Edits to a minibinder against an Amycolatopsis DUF4349 domain-containing protein

The binder covers a surface formed by two helices and the proline-rich loop between them, on a DUF4349 domain-containing protein from an unclassified Amycolatopsis. The patch is largely nonpolar, with acidic side chains around its edges. Structures and effects on binding all come from a prediction model, so they are plausible guesses and not measurements.

Target sequence: MVTVAAGCGASPEAETVHAGREIRGQIELLRLVVTADRDSVPPVPSLSVTVRDAADELGSAGKDVGALTDDRARAALASITDRAVGLAHQLDDGLGDGTDAGLDRIDAQLRGIVGELARWGVTS

Starting binder, 68 residues: NDLVRRLVKKAGRKADDSEFAQHLLAFAFYAAKKNGASIEEAEEALRKAFMKSEKDDDVFKELAKKYF

The two are predicted to dock like this:
Amino acid sequence: MVTVAAGCGASPEAETVHAGREIRGQIELLRLVVTADRDSVPPVPSLSVTVRDAADELGSAGKDVGALTDDRARAALASITDRAVGLAHQLDDGLGDGTDAGLDRIDAQLRGIVGELARWGVTS
Amino acid sequence: NDLVRRLVKKAGRKADDSEFAQHLLAFAFYAAKKNGASIEEAEEALRKAFMKSEKDDDVFKELAKKYF
């Protein structure tokens, strides 16, 4: 198993998994916000703070993605990151006012991105 | 679990913004509950990140009661 600290840098696969895990973590947090918004608990300001911070962290993860040496991984994770940020903004815009159908649509797209990450070895 | 850990870390990065930290704390308790943590597990995990002094203890206990 190659560690992130090995040599002059981690292997391309380890770099991809590391970046992907950070992205996946923020996406799963957004999915929990969808659940919370449906439950109407916690209050919208707490959900909005959480969503906005997740979007900021996704932006930071995008810098790590830009440094990936594997061109295919870099392109895939950049696309994933951009779409996740867009979904975070859609979620934030609709907090407290969303319909079940709208929330289902956002969650389905988030779930799909988690599936894309799994294809790159990001499973946890 | 991982979501609670991430929320704790976020609160630590902006701990000087008490309104921001309280919003993240509220959501962290919700997250802990949804992931099956006991009230004791949630309180222990969250105290380390949010408690700056003994004065914060009542806030943690009240939020724990609210969500559990």

The binder meets the target mainly with its first two helices and the end of its fourth. Each trial edits the current lead, initially this starting design, and is compared with it.

Trial 1. Ser18Pro is predicted to bind better. The position lies near the start of binder helix 2, and neither serine nor proline keeps a steady contact with the target. Proline often suits a helix's first turn, so it may stiffen the binder, though that is an inference. Elsewhere, binder Tyr30 gains a hydrogen bond to the backbone of target Thr35. This variant becomes the current lead.

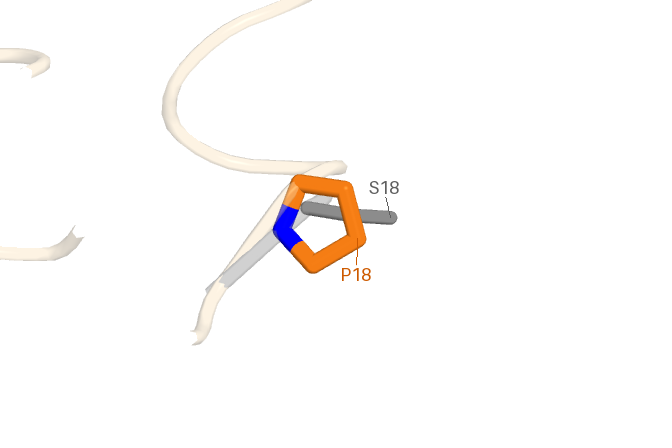
Ser18Pro, with the old side chain gray and the new one orange; target residues are blue in the close-ups, but none is near enough to appear here. Only one of the repeated predictions is pictured each time, with dashes for its possible hydrogen bonds; the text counts only contacts that most of the models share.

Trial 2. With Arg6Leu + His23Lys, predicted binding is improved. In helix 1, Leu6 gives up arginine's salt bridge to target Glu22 and hydrogen bond to the Arg21 backbone, but stays against Gly25 and reaches Leu29. In helix 2, Lys23 lies on target Pro45 and Val49 as histidine did, and hydrogen-bonds to Ser46 through backbone. Binder Lys14 also gains a salt bridge to target Asp53. Better nonpolar cover of Leu29 may help, but neither edit is tested alone. Both are carried forward in the current lead.

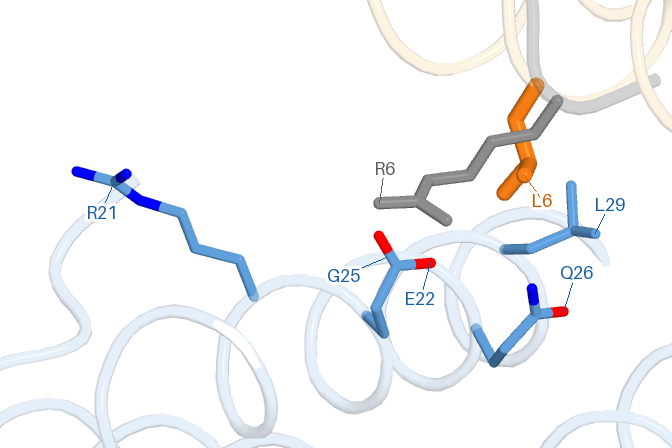
Arg6Leu beside target Arg21, Glu22, Gly25, Gln26 and Leu29.

Trial 3. Lys10Met is far less likely to bind, by the model. This helix 1 lysine rests against target Leu29 while forming a hydrogen bond to Gln26 and a salt bridge to Asp53. Methionine still touches Leu29 and Asp53 but makes neither polar bond, which probably leaves the acid covered without its charged partner. Lys10 stays.

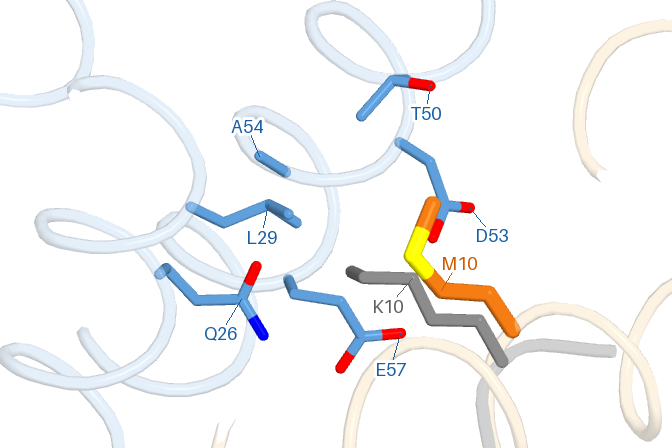
Lys10Met among target Gln26, Leu29, Thr50, Asp53, Ala54 and Glu57.

Trial 4. Phe27Val leaves predicted binding essentially unchanged. From helix 2, the phenylalanine reaches target Leu29, Leu32, Val33, Ala36, Leu47 and Thr50, while the smaller valine meets only Ser46 and Thr50. The contacts do not explain why losing so much nonpolar contact costs so little. With no gain from the edit, the current lead keeps Phe27.

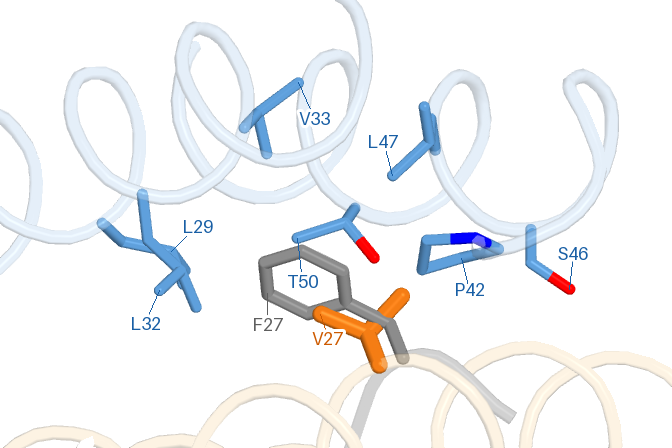
Phe27Val with target Leu29, Leu32, Val33, Pro42, Ser46, Leu47 and Thr50.

Trial 5. Leu24Phe is predicted to bind worse. Either side chain at this helix 2 position touches target Thr50, so the ring finds no new partner. Meanwhile binder Leu3 loses target Glu28, and binder Leu7 loses target Leu29. The extra bulk may nudge helix 1 out of place, and the edit is dropped.

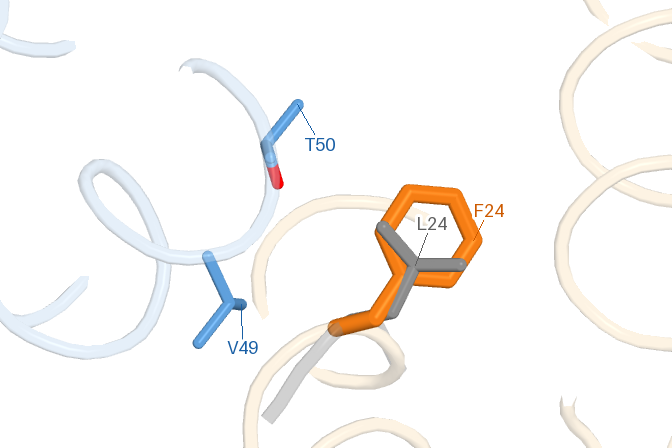
Leu24Phe next to target Val49 and Thr50.

Trial 6. Predicted binding is sharply reduced by Leu3Asn + Phe60Ile. In helix 1, Asn3 still meets target Leu29 and Leu32 but loses Glu28, and its polar amide is a poor match for leucines. Position 60, in helix 4, has no lasting target contact with either residue, so any effect there probably runs through the binder's fold. The loss cannot be assigned to one edit, and neither is kept.

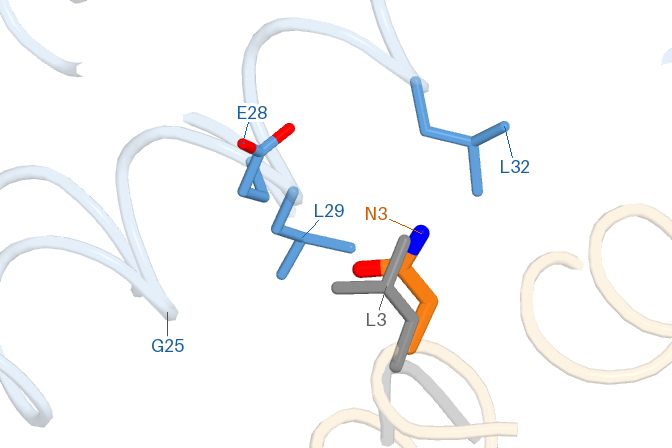
Leu3Asn facing target Gly25, Glu28, Leu29 and Leu32.

Trial 7. Lys23Tyr is predicted to bind far worse. On helix 2, tyrosine retains the contacts with target Pro45 and Val49 and the backbone hydrogen bond to Ser46, and it also leans on that serine. Binder Lys14, however, loses its salt bridge to target Asp53. The local contacts do not account for the drop, though losing a positive charge against an acidic target may contribute. Lys23 remains.

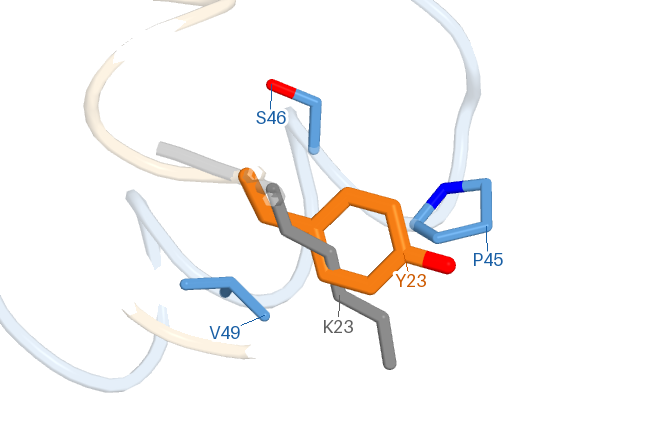
Lys23Tyr over target Pro45, Ser46 and Val49.

Trial 8. The model rates Tyr30Phe far less likely to bind. This helix 2 tyrosine lies against target Leu32, Ala36, Val41 and Pro42 and hydrogen-bonds to Asp39. Without the hydroxyl that bond disappears, and the ring trades Val41 and Pro42 for Thr35, Ser40 and Val44. Binder Lys23 also loses its hold on target Pro45 and its hydrogen bond to Ser46. The hydroxyl appears to help set the binder's position against the loop, and Tyr30 is retained.

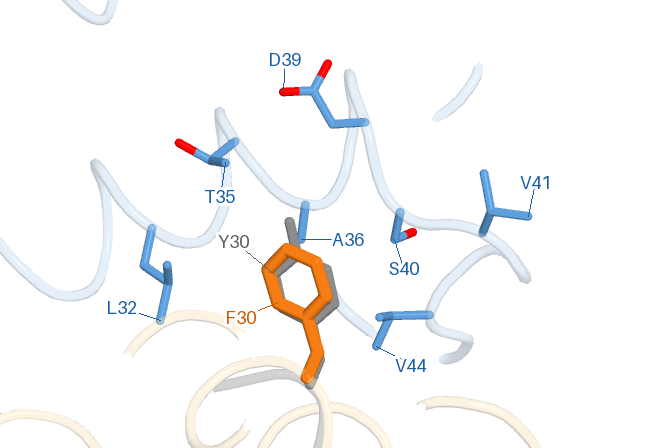
Tyr30Phe among target Leu32, Thr35, Ala36, Asp39, Ser40, Val41 and Val44.

Trial 9. Lys66Asp greatly reduces predicted binding. Near the end of helix 4, the lysine only grazes target Pro43, and aspartate only grazes Val41. Such slight contacts do not explain the result. Reversing the charge could be unfavorable near an acidic target, or could disturb the binder's own helix. The edit is discarded.

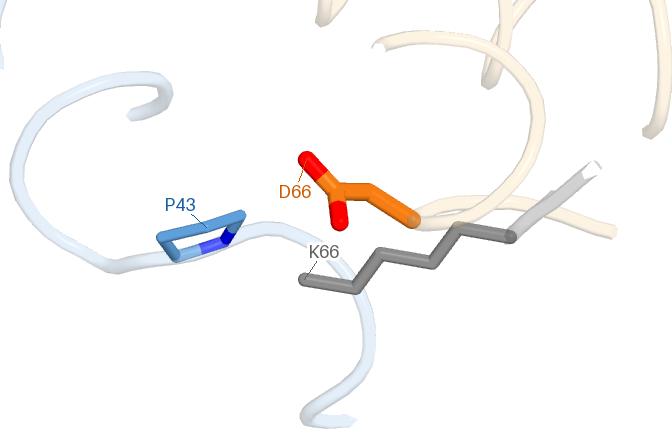
Lys66Asp near target Pro43.

Trial 10. Lys66Ile is predicted to bind far worse. The model cannot place this variant on the target with confidence, so there are no new contacts to compare with lysine's light touch on target Pro43. Since an acidic and a nonpolar replacement both fare badly, lysine's positive charge or its fit to the helix may be what counts. Lys66 stays.

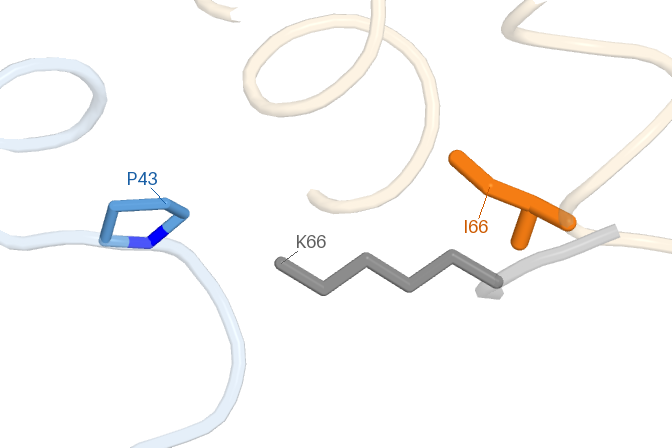
Lys66Ile near target Pro43, with the variant laid onto the earlier design's pose.

Trial 11. For Tyr67Asn, predicted binding is reduced. The tyrosine at the end of helix 4 covers target Val41 and Pro42, whereas the shorter asparagine just brushes Pro42. Binder Leu6 also loses target Leu29, and binder Lys14 and Phe20 lose Asp53. Tyrosine seems the better fit for the loop, and the current lead is unchanged.

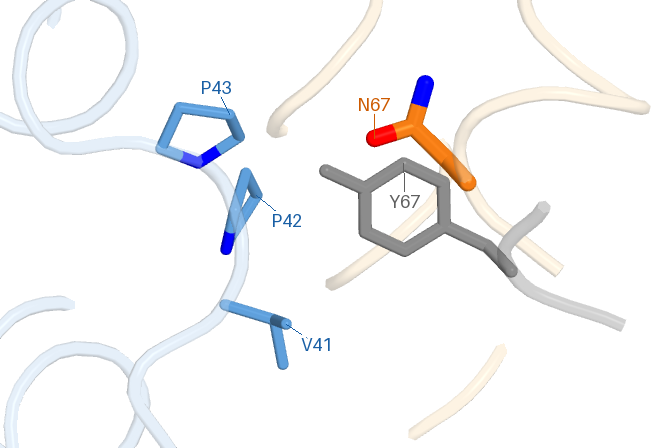
Tyr67Asn beside target Val41, Pro42 and Pro43.

Trial 12. Leu24Phe + Ala26Asp, both in helix 2, is less likely to bind, by the model. Phe24 again touches target Thr50, with the same helix 1 contacts lost as in trial 5. Asp26 presses on target Pro43, where alanine only skimmed Pro43 and Ser46, but its charge finds no partner. Leu24Phe alone is already unfavorable, so the aspartate shows neither a rescue nor a clear cost of its own. Neither edit is carried forward.

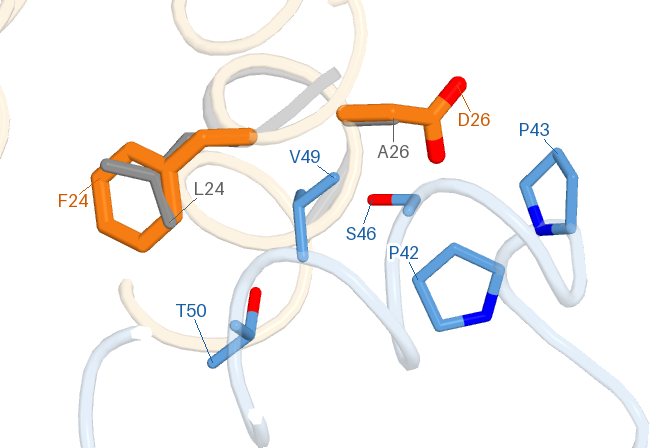
Leu24Phe + Ala26Asp with target Pro42, Pro43, Ser46, Val49 and Thr50.

Trial 13. Tyr30Val is predicted to bind much worse. Valine stays in touch with target Val41 and Pro42 but loses Leu32, Ala36 and the hydrogen bond to Asp39. Nearby on helix 2, binder Phe27 loses target Leu29. As with phenylalanine, nonpolar contact alone appears insufficient here, and the edit is dropped.

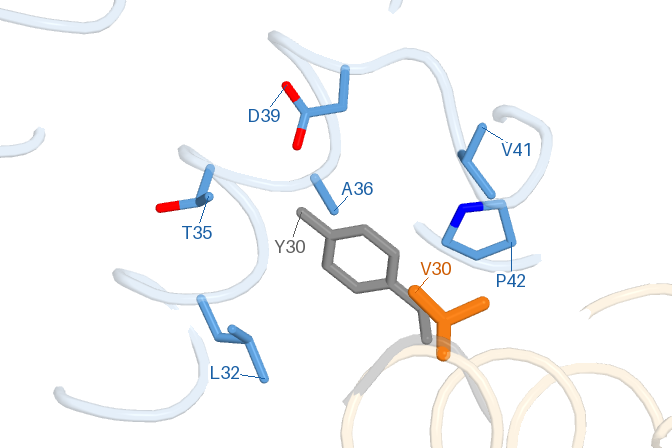
Tyr30Val among target Leu32, Thr35, Ala36, Asp39, Val41 and Pro42.

Trial 14. Predicted binding falls with Phe20Tyr. Early in helix 2, either ring lies against target Val49 and Asp53, and tyrosine adds a hydrogen bond to Asp53. Binder Leu24 loses target Thr50, however, and binder Phe27 loses Ala36. The new bond may not repay the cost of taking the hydroxyl out of water, especially at an acid already paired with binder lysines. Phe20 is kept.

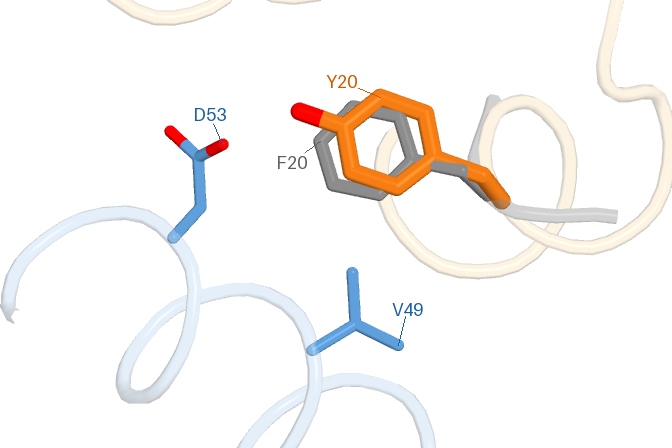
Phe20Tyr against target Val49 and Asp53.

Trial 15. Tyr67Phe is predicted to bind worse. Phenylalanine preserves the contacts from helix 4 to target Val41 and Pro42, and the removed hydroxyl has no hydrogen bond to the target, so the local contacts leave the loss unexplained. Together with the asparagine result, this suggests that both ring and hydroxyl are useful, the latter perhaps within the binder or toward water. Tyr67 remains.

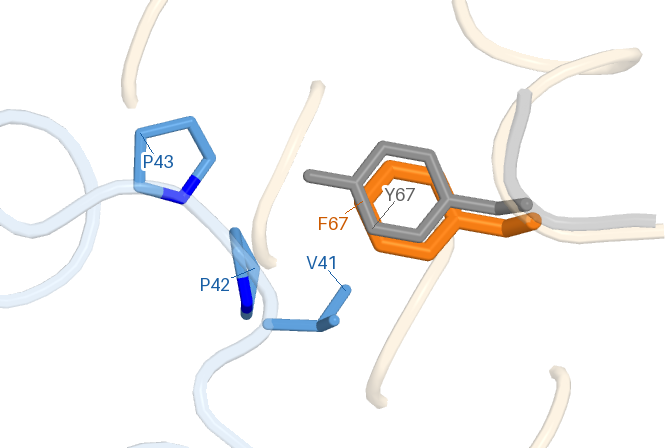
Tyr67Phe beside target Val41, Pro42 and Pro43.

Trial 16. Tyr30Gln is far less likely to bind, according to the model. No reliable placement emerges, so its contacts cannot be read. Glutamine can donate a hydrogen bond, but it lacks the ring that spans target Leu32, Ala36, Val41 and Pro42. All the replacements at this helix 2 position fit the inference that ring and hydroxyl are needed together. The current lead keeps its tyrosine.

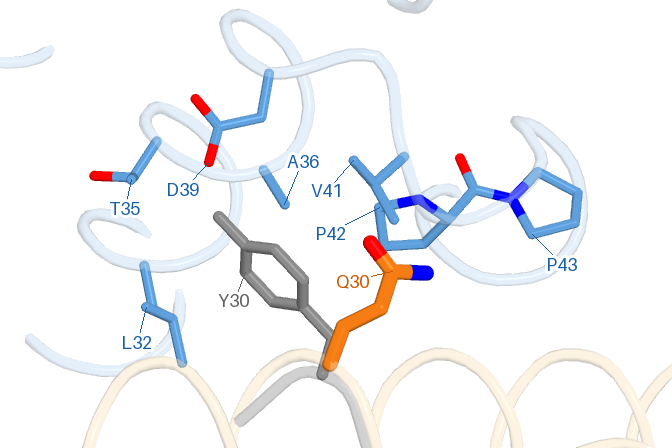
Tyr30Gln laid onto the earlier design's pose, with target Leu32, Thr35, Ala36, Asp39, Val41, Pro42 and Pro43.

Trial 17. With Leu7Gly, predicted binding is greatly reduced. The leucine sits against target Leu29, while glycine has no persistent contact with the target. Glycine also tends to loosen helices, so the edit probably costs both nonpolar contact and the stability of helix 1. It is not kept.

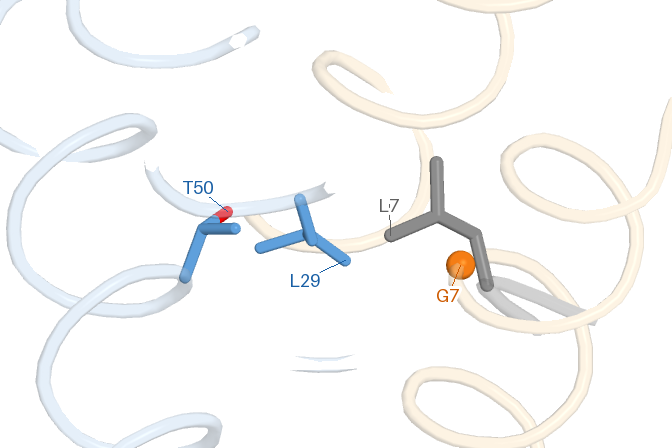
Leu7Gly near target Leu29 and Thr50.

The best design overall comes from trial 2 and carries Arg6Leu + Ser18Pro + His23Lys. It is predicted to bind far better than the starting design, and the model is confident of its interface.

Final sequence: NDLVRLLVKKAGRKADDPEFAQKLLAFAFYAAKKNGASIEEAEEALRKAFMKSEKDDDVFKELAKKYF

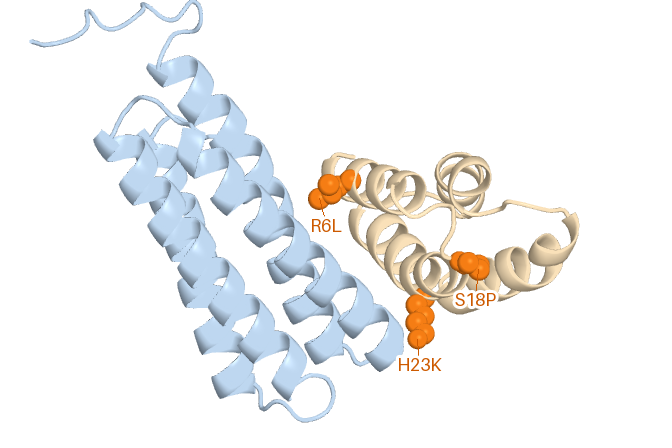
The final complex, with the target pale blue, the binder pale orange and the side chains that differ from the start as orange spheres.

Against this target, the predictions favor nonpolar cover of the helical patch, with polar partners for the acids at its edges. Binder leucines at 3, 6 and 7 gather around target Leu29, though only Leu7 is tested alone. Binder Lys10 pairs with target Gln26 and Asp53, and the untested Arg13, Lys14 and Lys34 reach target Glu57, Asp53 and Asp39 respectively. At the target's loop, the model prefers tyrosine at binder positions 30 and 67, most strongly at 30, where the hydroxyl meets Asp39. It also favors Pro18 away from the interface, Phe20 and Leu24 along target Val49 and Thr50, and lysine at 23 and 66. Position 27 tolerates valine despite phenylalanine's broad contacts.

The predictions argue against removing the lysines at 10, 23 or 66, stripping the hydroxyl from either interface tyrosine, adding one at 20, enlarging 24 to phenylalanine, or placing glycine at 7.